The starting design is a nanobody with no reliably predicted way of sitting on its target, a bacterial winged helix-turn-helix transcriptional regulator.

Target sequence: MQLNLNPCPVGVTLALISDKWKIYIIHELQGGPRRPGEMRRLLKGISQKVLTENLRSMEKDGLLIRAVCGEVPPRVEYSLTELGGSLSPGLEAMFDWGSEYLQR

Starting nanobody: EVQLVESGGGLVQAGGSLRLSCVASGIEVSYKRLAWYRQPPGNERDWVATITLYKTKYADSVKGRFTVSRDNAKNTLYLQMNSLEPEDTATYYCWDPFLEIWGQGTLVTVSS

All structures and binding effects here are computed, so experiments could tell a different story. Residues are numbered sequentially along each chain, not by an antibody scheme. Each variant mutates the incumbent, the best binder so far, and is compared with it.

## Variant 1

Is Arg33His + Thr52Arg + Phe98Tyr affinity-enhancing, affinity-reducing or neutral?

Prediction: Affinity-reducing. The mutations fall in CDR1, CDR2 and CDR3, respectively. With no dependable pose before or after, contacts cannot explain the result. The starting design remains the incumbent.

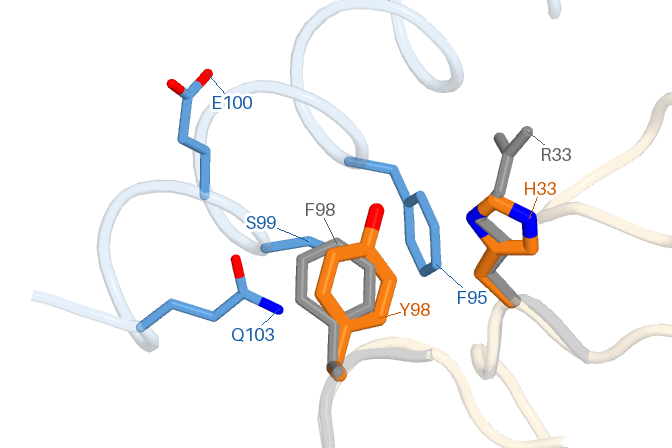
Phe98Tyr and Arg33His, with the old binder laid onto the new pose, showing old side chains in gray, new ones in orange, and target Phe95, Ser99, Glu100 and Gln103 in blue. These views use one predicted model apiece and draw its polar contacts as dashes; the discussion ignores those that don't recur across predictions.

## Variant 2

What does Phe98Tyr alone do to the interaction?

Prediction: It loosens it. The CDR3 ring gains a hydroxyl, which is costly to bury without a partner, but the pose is too uncertain to show whether that happens.

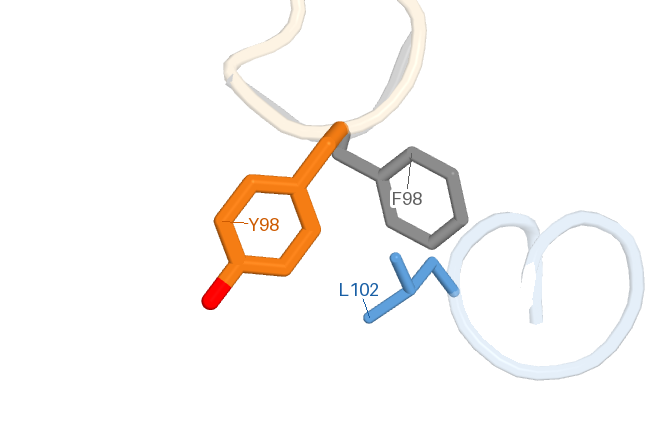
Phe98Tyr with target Leu102, the old binder overlaid on the new pose.

## Variant 3

What does Lys32Phe do to binding?

Prediction: It weakens binding. Trading a flexible, positive CDR1 side chain for an aromatic ring leaves the nanobody without a settled position.

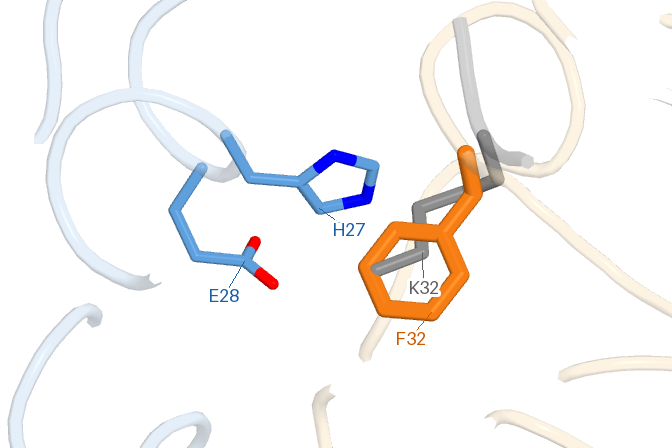
Lys32Phe with target His27 and Glu28.

## Variant 4

With Thr52Arg alone, would the complex be more or less stable?

Prediction: Less stable. A small polar residue in CDR2 becomes long and positively charged. No trustworthy pose emerges to explain the loss.

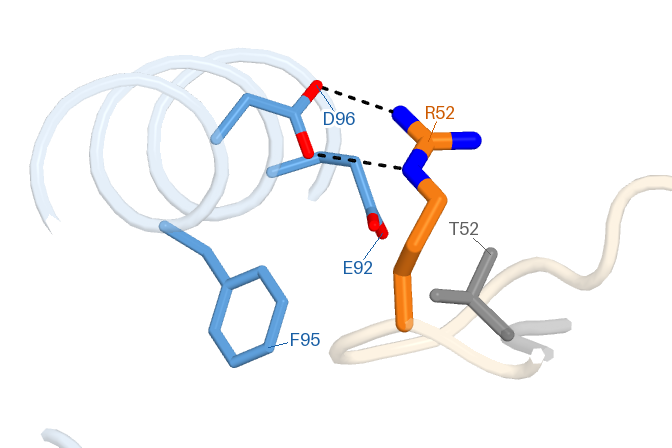
Thr52Arg with target Glu92, Phe95 and Asp96.

## Variant 5

Is there any binding benefit from Leu53Phe + Phe98Trp + Glu100Leu?

Prediction: None; the set is a liability. It adds aromatic bulk to CDR2 and CDR3 and removes a CDR3 charge. Placement stays uncertain, and the three effects cannot be separated.

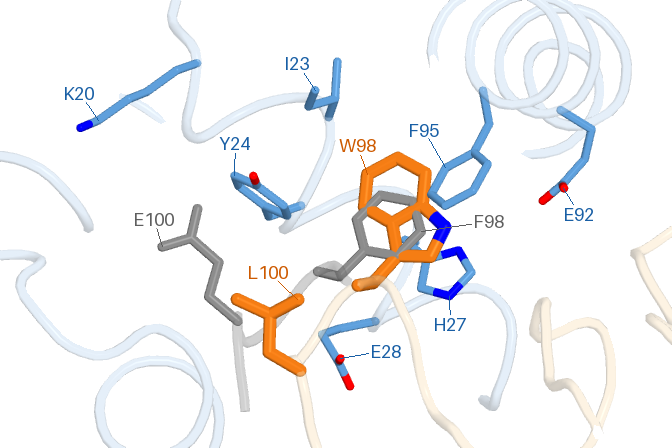
Phe98Trp and Glu100Leu with target residues including Ile23, Tyr24, His27 and Phe95.

## Variant 6

Is Tyr31His likely to gain or lose affinity?

Prediction: Likely to lose it. Histidine gives CDR1 a smaller, more polar ring, and the binding mode remains unresolved.

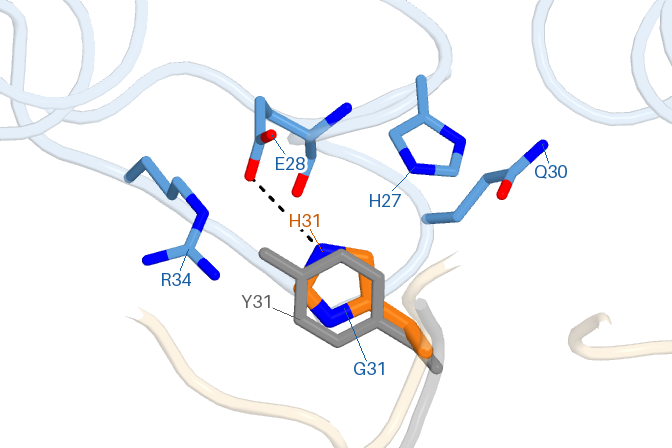
Tyr31His with target His27, Glu28, Gln30, Gly31 and Arg34.

## Variant 7

Does Gly26Ala + Tyr31Phe + Leu99Gln enhance affinity, reduce it or leave it unchanged?

Prediction: It reduces affinity. CDR1 loses a flexible glycine and a hydroxyl, while a hydrophobic CDR3 position turns polar. No reliable contacts point to a cause.

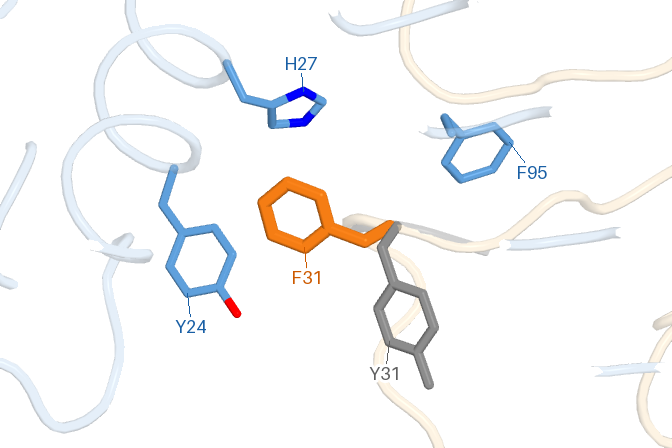
Tyr31Phe with target Tyr24, His27 and Phe95, the old binder overlaid on the new pose.

## Variant 8

How does Arg33Lys affect the interaction?

Prediction: It loosens it. Lysine keeps this CDR1 charge but offers fewer hydrogen-bond donors. Whether that matters is unclear without a firm pose.

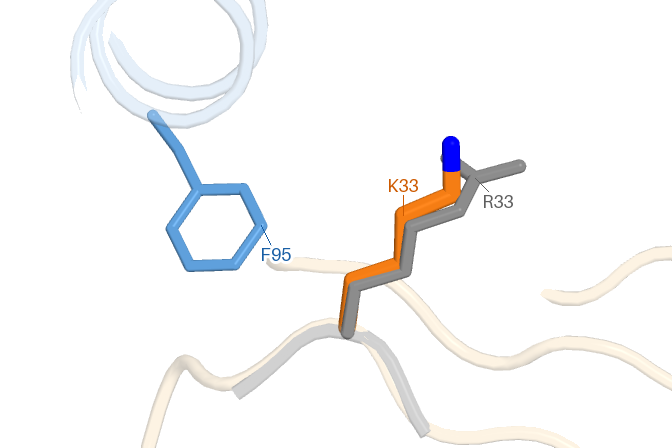
Arg33Lys with target Phe95, the old binder overlaid on the new pose.

## Variant 9

What happens to binding with Tyr31Leu?

Prediction: It weakens. Placement is still undefined, but since histidine also fares worse here, tyrosine's large ring or its hydroxyl may be useful.

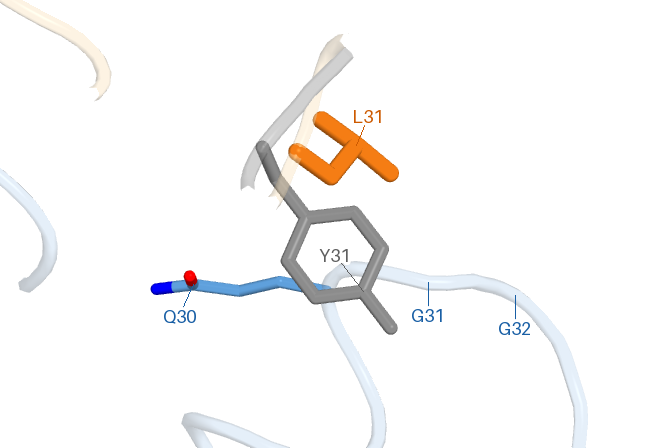
Tyr31Leu with target Gln30, Gly31 and Gly32, the old binder overlaid on the new pose.

## Variant 10

Would Leu99Trp make the complex more or less stable?

Prediction: Less stable. A much larger hydrophobic side chain in CDR3 brings no convincing pose, and the starting design is still the incumbent.

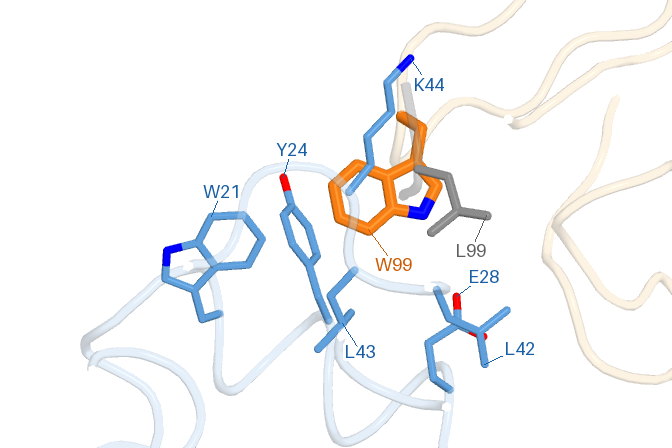
Leu99Trp with target residues including Trp21, Tyr24, Glu28 and Leu42.

## Variant 11

Does Leu53Met + Tyr54Asp + Phe98Trp bring any binding benefit?

Prediction: Yes, a benefit is expected. The nanobody now takes up a defined position. In CDR3, Trp98 lies against target Ile23, Tyr24, His27 and Phe95, a largely aromatic patch that plausibly suits a broad indole ring. In CDR2, Met53 meets target Ser88, while Asp54 makes no consistent contact.

No single mutation can take the credit, especially as Phe98Trp also appears in the unsuccessful Variant 5. All three carry forward in the new incumbent.

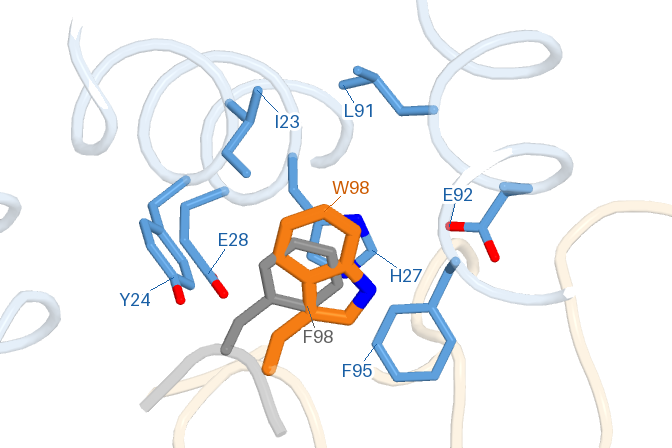
Phe98Trp with target residues including Ile23, Tyr24, His27 and Phe95.

## Variant 12

Is the incumbent likely to gain or lose affinity with Arg33His?

Prediction: Likely to gain, by a wide margin. Arg33 forms salt bridges with target Glu92 and Asp96, hydrogen-bonds to the Glu92 backbone and rests on Phe95. His33 gives up the salt bridges, nestles against target His27, Glu92 and Phe95, and hydrogen-bonds to Glu92.

Elsewhere, binder Tyr31 gains packing with target His27 and Glu28 and a hydrogen bond to Glu28, while binder Met53 leaves target Ser88. A compact ring may let CDR1 seat more closely, outweighing the lost charge pairs. His33 joins the incumbent.

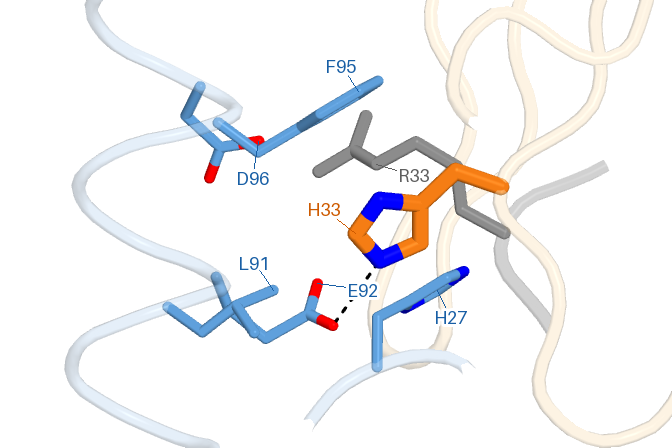
Arg33His with target His27, Leu91, Glu92, Phe95 and Asp96.

## Variant 13

In this background, is Thr52Arg affinity-enhancing, affinity-reducing or neutral?

Prediction: Affinity-reducing. Arg52 keeps threonine's contact with target Phe95, leans on Glu92 and forms salt bridges with Glu92 and Asp96. Binder Asp54 also no longer sits near the like charge of target Glu92.

However, binder Lys55 loses its salt bridge to target Asp96. Arginine may be competing for an acid that already has a partner, while adding bulk that is hard to accommodate. Thr52 stays.

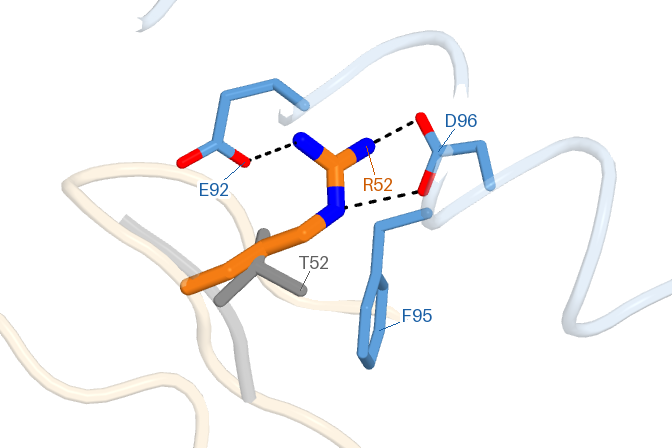
Thr52Arg with target Glu92, Phe95 and Asp96.

## Variant 14

What does Ile27Val + His33Ile + Lys57Arg do to the interaction?

Prediction: It loosens it greatly. In CDR1, Val27 only grazes target Glu28 and Leu42, as isoleucine does. Ile33 still meets target His27 and Phe95 but loses both packing and hydrogen bonding with Glu92. In CDR2, Arg57 pairs with target Asp96 in place of Glu100, and Thr52 loses contact with target Phe95.

Poorer packing around Glu92 and Phe95 is a plausible cause, though no mutation is isolated. None is kept.

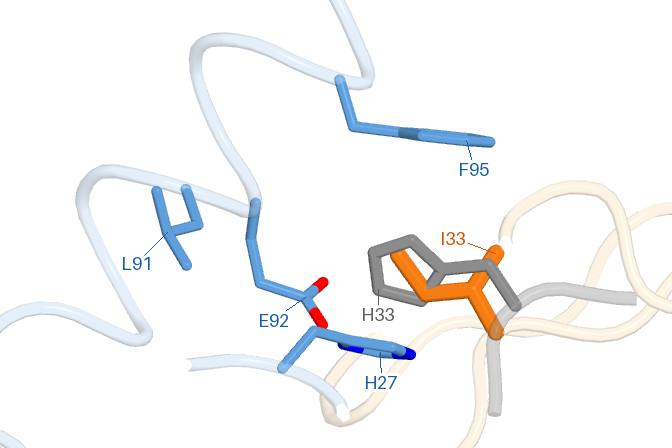
His33Ile with target His27, Leu91, Glu92 and Phe95.

## Variant 15

How does Leu99Phe change binding?

Prediction: It weakens binding sharply. Leu99 in CDR3 rests against target Glu28 and Leu42, whereas with phenylalanine the nanobody no longer has a dependable pose. Together with the earlier tryptophan result, this suggests that large rigid rings fit poorly here. Leu99 stays.

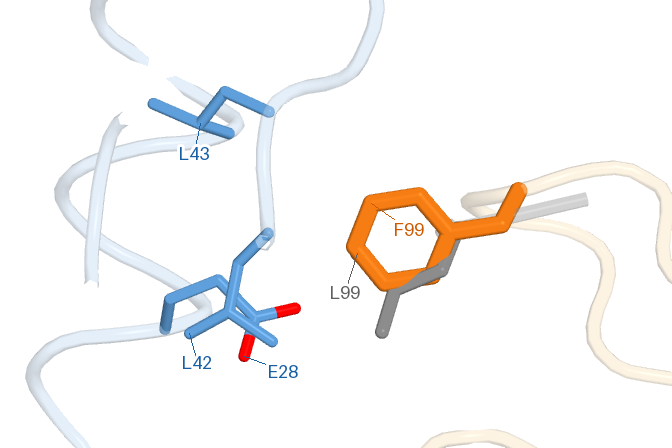
Leu99Phe with target Glu28, Leu42 and Leu43.

## Variant 16

If His33Phe goes into the binder, is the complex more or less stable?

Prediction: More stable. Phe33 keeps the packing against target His27, Glu92 and Phe95 but loses the hydrogen bond to Glu92. Binder Thr52 now touches target Glu92, and binder Met53 regains target Ser88 and adds a backbone hydrogen bond to Glu92.

The site appears to value a flat, hydrophobic ring above histidine's hydrogen bond. Phe33 enters the incumbent.

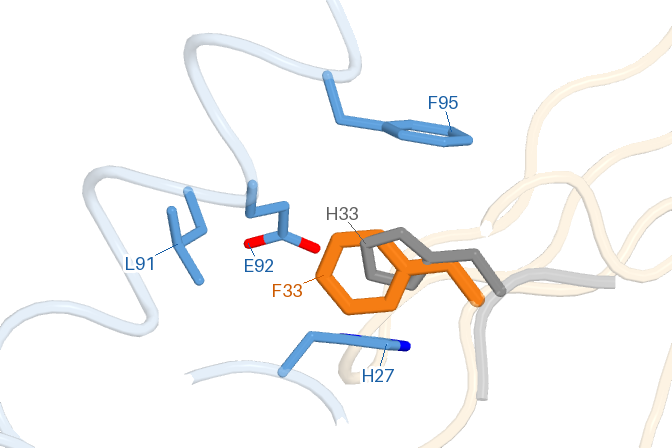
His33Phe with target His27, Leu91, Glu92 and Phe95.

## Variant 17

Any binding benefit from Leu99Ala?

Prediction: None; it is a liability. Alanine loses leucine's packing with target Glu28 and Leu42 and merely brushes Lys44. Binder Phe33 picks up target Leu91, apparently without making up the difference. A methyl group seems too short for this spot, so Leu99 is retained.

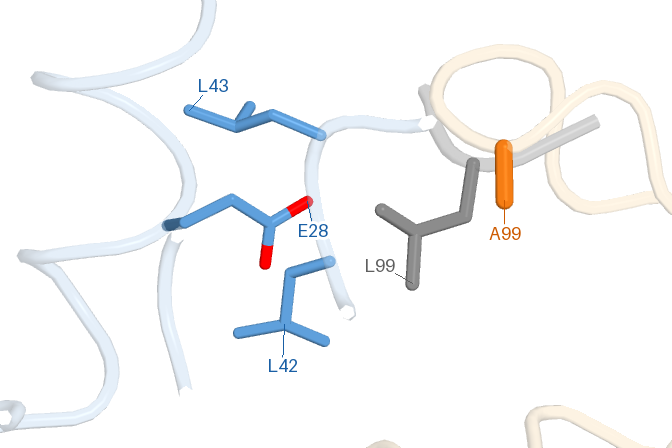
Leu99Ala with target Glu28, Leu42 and Leu43.

## Variant 18

Is Tyr31Leu + Thr50Ser + Lys57Asn likely to gain or lose affinity?

Prediction: Likely to lose a great deal. In the incumbent, Tyr31 lies across target His27, Glu28, Gln30 and Gly31 and hydrogen-bonds to Glu28 and Arg34. In CDR2, Thr50 touches target Phe95, and Lys57 forms salt bridges with target Asp96 and Glu100.

The variant removes a phenol ring, a methyl group and a charge together, and its pose becomes uncertain. Each loss could contribute, and the incumbent stands.

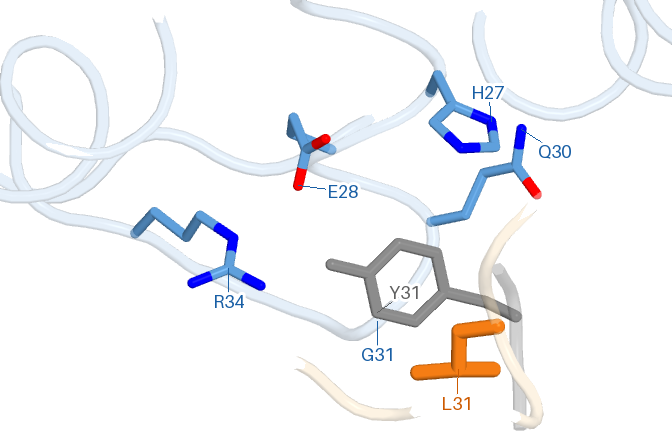
Tyr31Leu with target His27, Glu28, Gln30, Gly31 and Arg34.

## Variant 19

Is Trp98Met affinity-enhancing, affinity-reducing or neutral?

Prediction: Affinity-reducing. Met98 still reaches target Tyr24, His27 and Phe95, but lacks tryptophan's contact with Ile23 and its hydrogen bond to His27. Binder Phe33 gains target Leu91. The indole's breadth and NH donor probably both help, and Trp98 is kept.

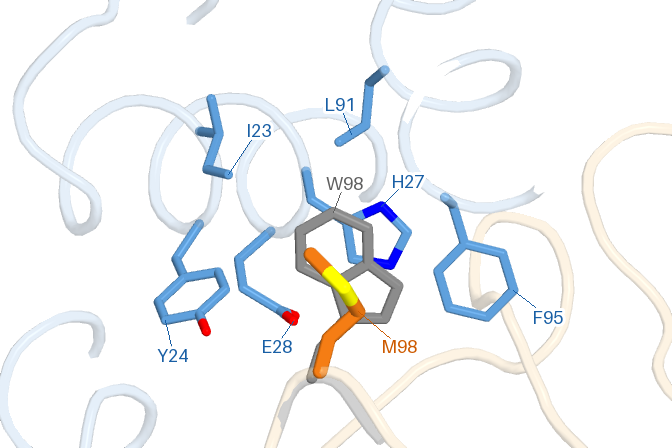
Trp98Met with target residues including Ile23, Tyr24, His27 and Phe95.

## The resulting design

The best design overall is Variant 16, which carries Arg33Phe + Leu53Met + Tyr54Asp + Phe98Trp relative to the start. It has a well-defined modelled interface and is predicted to bind far better than the starting nanobody.

Final sequence: EVQLVESGGGLVQAGGSLRLSCVASGIEVSYKFLAWYRQPPGNERDWVATITMDKTKYADSVKGRFTVSRDNAKNTLYLQMNSLEPEDTATYYCWDPWLEIWGQGTLVTVSS

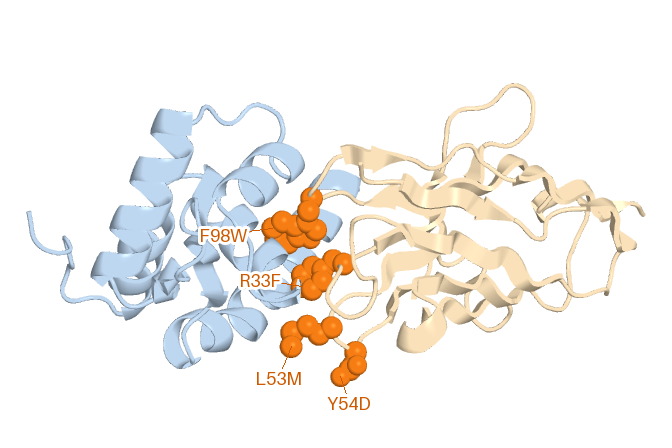
The whole final complex, with the target in pale blue, the binder in pale orange and side chains that differ from the start as orange spheres.

## What this target wants

The predictions favor aromatic packing on the helical surface around target His27 and Phe95. Binder Phe33 and Trp98 each touch both residues, and single mutations support both choices. Binder Thr50, Thr52 and Pro97 add packing around Phe95. Beside this core, binder position 31 favors tyrosine, which both packs and hydrogen-bonds, and position 99 favors the medium-sized aliphatic leucine against target Glu28 and Leu42.

In the modelled complex, binder lysines pair with the target's acids: Lys32 with Glu28, Lys55 with Asp96, and Lys57 with Asp96 and Glu100. Binder Met53 meets target Ser88 and Glu92, and framework Trp47 meets target Gln103. Most of these supporting contacts are not tested individually.

The predictions argue against arginine at binder position 52, large rings or alanine at 99, histidine or leucine at 31, phenylalanine at 32, and methionine or tyrosine at 98. They also caution against chasing salt bridges: arginine at either 33 or 52 pairs with target Glu92 and Asp96, yet an uncharged residue is predicted to bind better at each.